Biochemist: The target is DhaS, the dihydroxyacetone kinase transcriptional activator from Bacillota, or possibly one domain of it. The site is mostly helical, mixing aromatic, aliphatic and acidic side chains. The binder is a 70-residue minibinder.

Target: MADSNITKKALAEVMKNLLCTMPFSKISVSDICEACGMNRKSFYYHFKDKYDLVNWIFYTEFFETACSHPFENGWDFMQGICDYFYANHSFYRKAFEISGQNSFRDYFREMLEPILLQYSAEMFHSENPPEFFITFISDAYIISIIRWLSTKNCIEPTIYVQQLRSCSEICIRNVSGNAGSCL

Starting binder: GENSENSKFINLIIKFFSKFISKLGNTKRSKKLLKILKKYAKKFIKARFISEQIKLMREMTRALKKVLFS

Co-folded model of the target and the binder:
């Protein structure tokens, strides 16, 4: 209810501050709770673990916006997500470094692939791109985004997404099998 | 609450896939895809944590791929 979201947002704010100043592996649920002034029972009522909390930050700050004002197409989605990562890149640079099961990287992969699958005909100008292509391009986008956010000279997201789109265009030509059917 | 958050996540999934499915028209494939979405929508309602939603998303994606690439 309203109190539940207030508690989740307080935990999220603490996690953002902690992750920006220390490694994720060094952050305990106890650290988060002490900074919030709550007990661990209250934390575990809302989140399975600290990974769940990081993933919830992404969900509430990005996906809630997407649900309220949905993107028109797949490249608008890619622009929106890259704009969001860029605006919050100090946090997401650290979040993408999280390792192990239920990492943010795994969460983002599980979210991104069905979206690319949904928009594949429009984004890749192909009615039936091969399954391997969808898996390949999903993995390529994830690693490229991680590198982009980690680079000292992180380029402006409009330019970055244009580069992704241009590279995808080169890949698509061989998948479509016909230059005239860029649908 | 948590049910409200699950409803928002389900709506996001539905919005992302409904445009794609409508373009397929009323086909055998589009009916199979809708059935998969309805099955997983019910499971997403019961998920308490984001980690559970991630697992369901992966399972749903695998099921969608089988229909799309069969």
């Amino acid at each position: 209810m309203a109190d539940s979201n207030i508690t989740k947002k307080a935990l999220a704010e603490v996690m953002k501050n902690l992750l920006c100043t220390m490694p994720f592996s060094k952050i305990s649920v106890s650290d988060i709770c002490e900074a919030c002034g709550m007990n661990r029972k209250s934390f575990y009522y809302h989140f399975k673990d600290k990974y769940d909390l990081v993933n919830w930050i992404f969900y509430t700050e990005f996906f809630e916006t997407a649900c309220s004002h949905p993107f028109e197409n797949g490249w608008d989605f890619m622009q929106g997500i890259c704009d969001y990562f860029y605006a919050n890149h100090s946090f997401y640079r650290k979040a993408f470094e999280i390792s192990g099961q239920n990492s943010f990287r795994d969460y983002f992969r599980e979210m991104l692939e069905p979206i690319l699958l949904q928009y594949s005909a429009e984004m890749f100008h192909s009615e039936n791109p091969p399954e391997f292509f969808i898996t390949f391009i999903s993995d390529a986008y994830i690693i490229s985004i991680i590198r982009w956010l980690s680079t000292k000279n992180c380029i402006e997201p409009t330019i970055y997404v244009q580069q992704l789109r241009s590279c995808s265009e080169i890949c698509i030509r061989n998948v479509s099998g016909n230059a005239g059917s860029c649908l | 609450g948590e049910n409200s958050e699950n409803s928002k996540f389900i709506n996001l999934i539905i919005k992302f896939f409904s445009k794609f499915i409508s373009k397929l028209g009323n086909t055998k494939r589009s009916k199979k895809l809708l059935k998969i979405l309805k099955k997983y929508a019910k499971k997403f309602i019961k998920a308490r944590f984001i980690s559970e939603q991630i697992k369901l998303m992966r399972e749903m994606t695998r099921a969608l791929k089988k229909v799309l690439f069969s």

Structural biologist: Every structure and effect here comes from computation, and none is measured.

Biochemist: The first design is M57K. Binder M57, in helix 3, lies against target E110. Which way does predicted affinity move?

Structural biologist: Downward, and the model cannot place the binder reliably. Lysine might seem a natural partner for glutamate, but this position probably prefers an uncharged side chain.

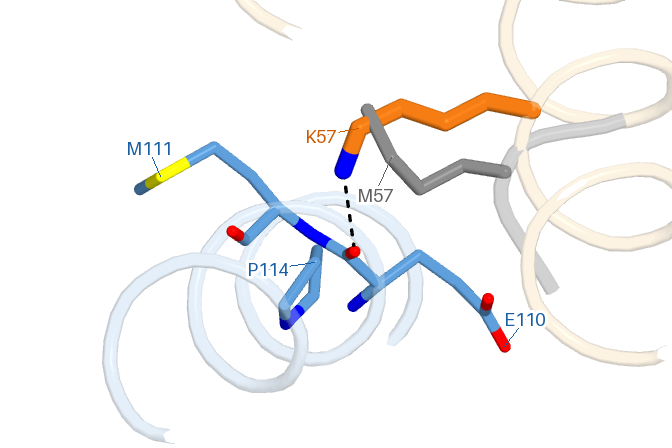
M57K near target E110, M111 and P114, with the old side chain gray, the new one orange and target residues blue. In every panel, a dashed line is a polar contact in that particular model; a bond that most other predictions lack is treated as absent in the text.

Biochemist: Next door, binder R58 packs against target E110 and forms a salt bridge with it. Is R58W a weaker or stronger partner?

Structural biologist: Weaker, the prediction suggests, again without a trustworthy pose. Tryptophan cannot supply that salt bridge, which may explain it.

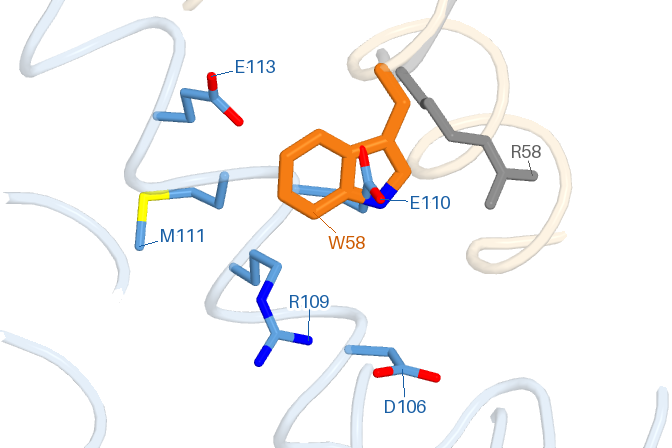
R58W laid onto the earlier pose, near target R109, E110 and E113.

Biochemist: Binder G1, at the tip of the chain, has no steady contact. How does G1I affect binding?

Structural biologist: Hardly at all, as modelled. Isoleucine finds no lasting partner either, so the starting binder remains the incumbent, the best so far.

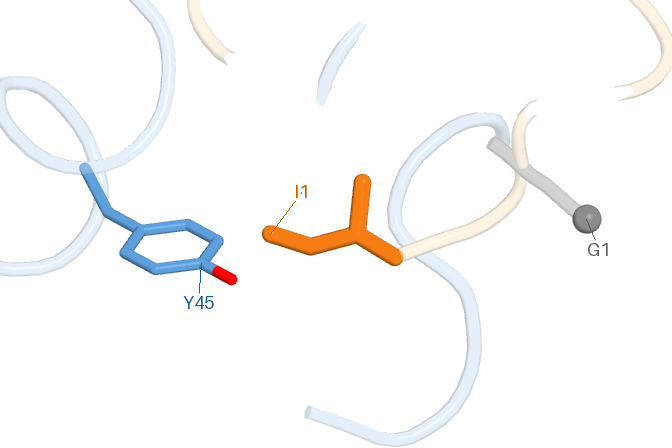
G1I and target Y45, with the old binder laid onto the new pose.

Biochemist: In helix 1, binder K8 lies against target E64 and salt-bridges to it. How does K8Q compare with the incumbent?

Structural biologist: It probably matches it, so the change is not kept. Glutamine rests on target C67 instead. The salt bridge seems dispensable, perhaps because water competes for both charges.

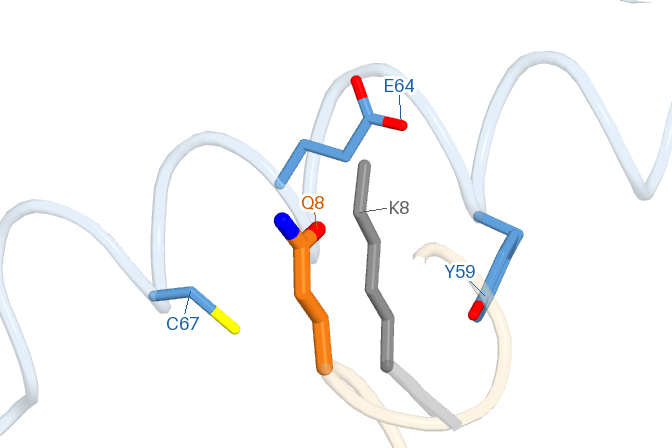
K8Q with target Y59, E64 and C67.

Biochemist: Binder F16, in helix 1, packs against target I115, Q118 and Y119, with a backbone hydrogen bond to Q118. Binder F49, in a loop, touches target H46, F47 and K48. Would F16Q/F49S hold on more firmly?

Structural biologist: More firmly, by prediction, and it becomes the incumbent. Q16 keeps the Q118 bond and adds hydrogen bonds to target Y119 and the backbone of F71, while S49 has no steady contact. Elsewhere, binder N6 gains a hydrogen bond to target Y59, and binder M57 and R58 stop packing on E110. The new polar contacts may help, but neither change can be credited alone.

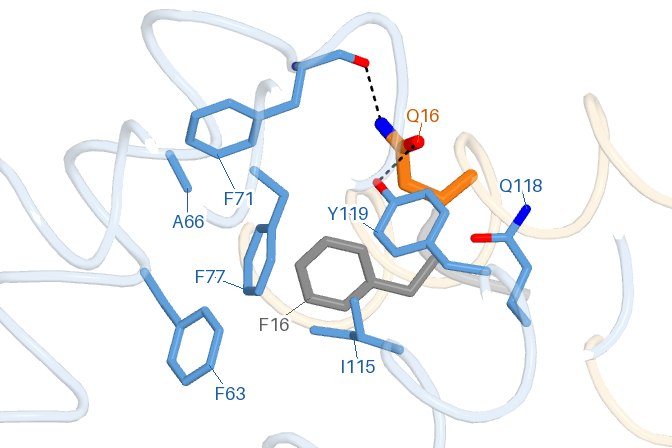
F16Q with target F71, I115, Q118 and Y119.

Biochemist: Further along helix 1, binder F20 sits on target Q118, A121 and E122. Where does F20Y take the expected affinity?

Structural biologist: Far downward, with no dependable pose. That leaves no contacts to explain why one added hydroxyl should cost so much.

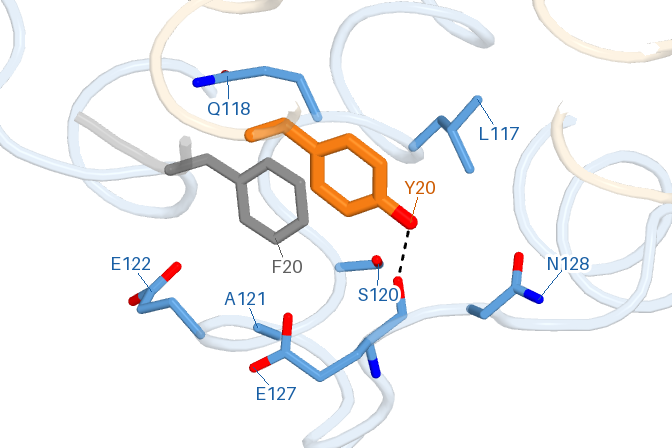
F20Y with target Q118, A121 and E122.

Biochemist: Binder I54, in helix 3, touches target Y107. Is I54A weaker or stronger?

Structural biologist: Much stronger, the model indicates, and it is the new incumbent. Alanine reaches both Y107 and E110 of the target. Binder R58 packs on E110 again and binder F44 gains target M111, though binder F17 leaves target P114. A small side chain that favors helices plausibly lets helix 3 settle closer.

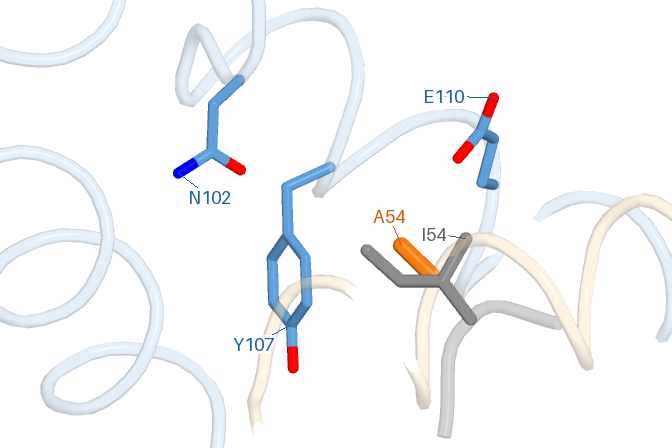
I54A with target N102, Y107 and E110.

Biochemist: In helix 1, binder N6 hydrogen-bonds to target Y59, and binder L24 grazes target E127. What does N6R/L24N do to binding?

Structural biologist: It is predicted to harm it greatly. R6 only brushes Y59, N24 only brushes target H125, and binder I13 comes off target I115. The lost hydrogen bonding may matter, but either change could be responsible.

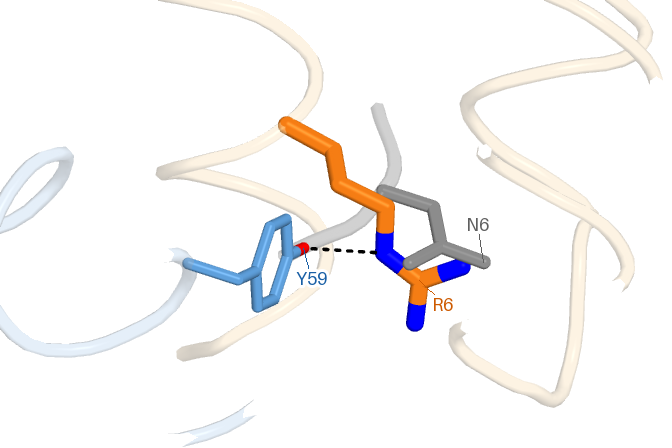
N6R with target Y59.

Biochemist: Back to binder F20, still on target Q118, A121 and E122. How does F20H measure up?

Structural biologist: It probably falls far below the incumbent. Histidine keeps only Q118, and binder R29 loses its hydrogen bond to the backbone of target E127. The smaller, more polar ring seems to cover this patch poorly.

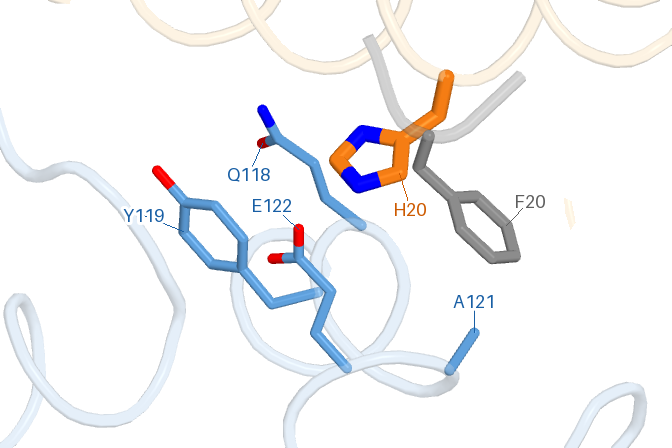
F20H with target Q118, A121 and E122.

Biochemist: Binder F9, in helix 1, nestles among target Y59, F62, F63 and M111. Would F9Q grip more firmly?

Structural biologist: No, far less firmly in the prediction, which settles on no clear pose. An amide is likely a poor substitute for a ring among aromatic and methionine side chains.

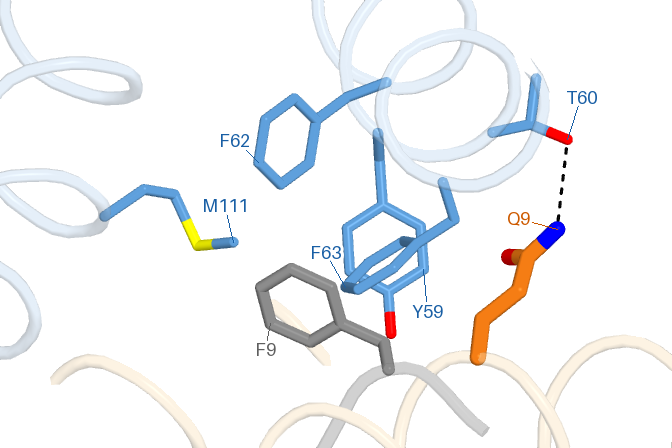
F9Q with target Y59, F62, F63 and M111.

Biochemist: Binder I50, at the start of helix 3, packs against target N55, W56, Y59 and Y107. Which way does affinity go with I50Q?

Structural biologist: Upward, as computed, so this becomes the incumbent. Glutamine gives up Y59, keeps the others and adds target D52, through packing and a backbone hydrogen bond. Binder S51 now bonds to D52 through its backbone too. A flexible polar side chain may suit this partly polar spot, letting the helix end sit against the aspartate.

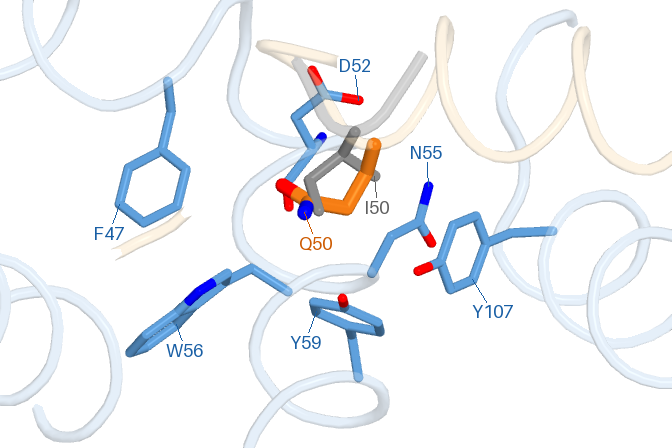
I50Q with target D52, N55, W56 and Y107.

Biochemist: Binder F17, in helix 1, rests on target Q118. Is F17W a weaker or stronger partner?

Structural biologist: Apparently neither, in the model, so the incumbent stays. Tryptophan keeps Q118, adds target L117 and hydrogen-bonds to the backbone of target P114. But binder L12 leaves target C67 and binder Q50 loses its D52 bond, so gains and losses may cancel.

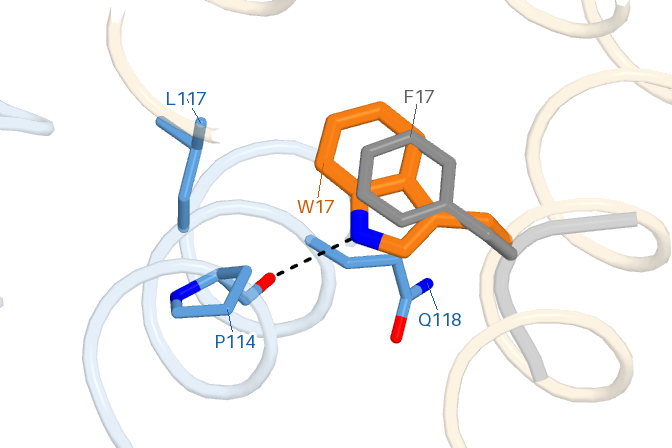
F17W with target P114, L117 and Q118.

Biochemist: Binder M57 now lies on target M111 and P114. How is binding affected by M57L?

Structural biologist: Negatively, according to the prediction. Leucine touches target E110 and M111 but misses P114. Binder F44 also loses M111, and binder Q50 its D52 bond. With lysine faring poorly too, the position seems to want methionine's combination of unbranched reach and nonpolar character.

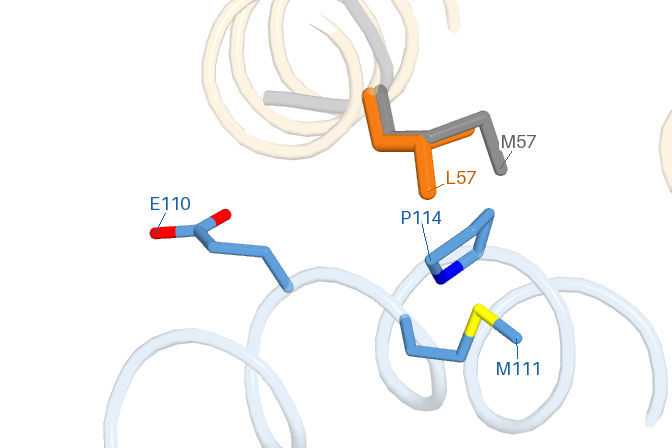
M57L with target E110, M111 and P114.

Biochemist: F20Y comes up again, now with I54A and I50Q in place and binder F20 on target Q118, A121 and E122. How does it compare?

Structural biologist: It probably matches the incumbent and is not kept. Tyrosine preserves all of that packing, and binder K23 gains a salt bridge to target E122. So the hydroxyl can fit, and the earlier drop may reflect a less securely seated binder.

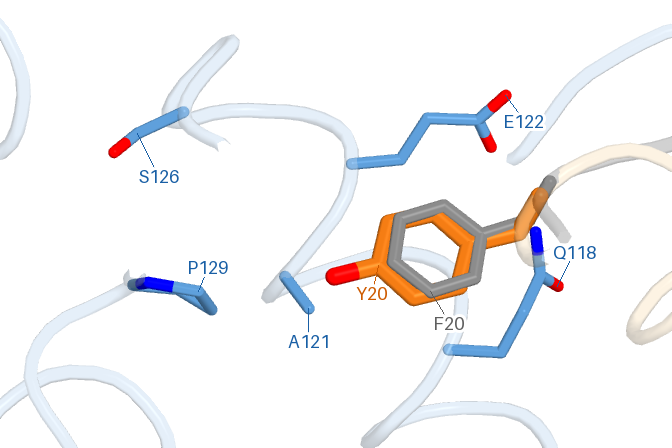
F20Y with target Q118, A121, E122 and P129.

Biochemist: In helix 1, binder E5 packs on target Y59, hydrogen-bonds to Y59 and T60, and sits near the like charge of E64. Binder F9 touches target Y59, F63 and M111. Would E5G/F9R hold on more firmly?

Structural biologist: No, it is expected to hold far less firmly, and no reliable pose emerges. Glycine removes a side chain and tends to loosen helices, while arginine brings charge to a nonpolar patch. The result fits F9Q, though these changes cannot be separated.

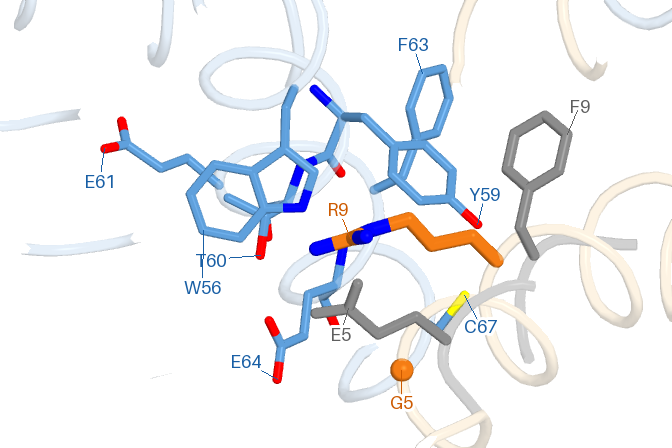
E5G/F9R laid onto the earlier pose, near target Y59, T60, F63 and E64.

Biochemist: Which design is best overall?

Structural biologist: The one carrying F16Q/F49S/I50Q/I54A. It has a confidently modelled interface and is predicted to bind far better than the start.

Final binder: GENSENSKFINLIIKQFSKFISKLGNTKRSKKLLKILKKYAKKFIKARSQSEQAKLMREMTRALKKVLFS

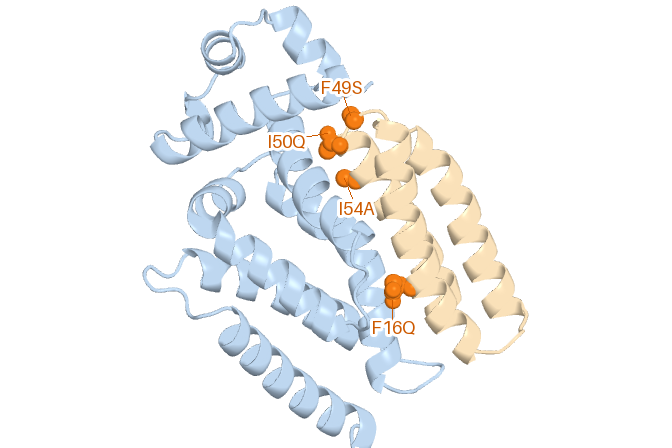
The whole final complex, target pale blue and binder pale orange, with side chains that differ from the start as orange spheres.

Biochemist: So what does this target want from a binder?

Structural biologist: On helix 1, the predictions favor phenylalanine at binder position 9, against target Y59, F63 and M111, and a ring at 20 that spans target Q118, A121 and E122, with phenylalanine safer than tyrosine. Glutamine at 16 and asparagine at 6 hydrogen-bond to target Y119 and Y59, though neither is tested alone.

On helix 3, they favor glutamine at binder position 50 beside target D52, small alanine at 54 against target Y107, methionine at 57 over target M111 and P114, and arginine at 58 paired with target E110. Binder positions 1, 8 and 17 tolerate the changes tried.

They argue against polar replacements at 9, histidine at 20, a bulky branched side chain at 54, lysine or leucine at 57, and trading the charge at 58 for a large ring.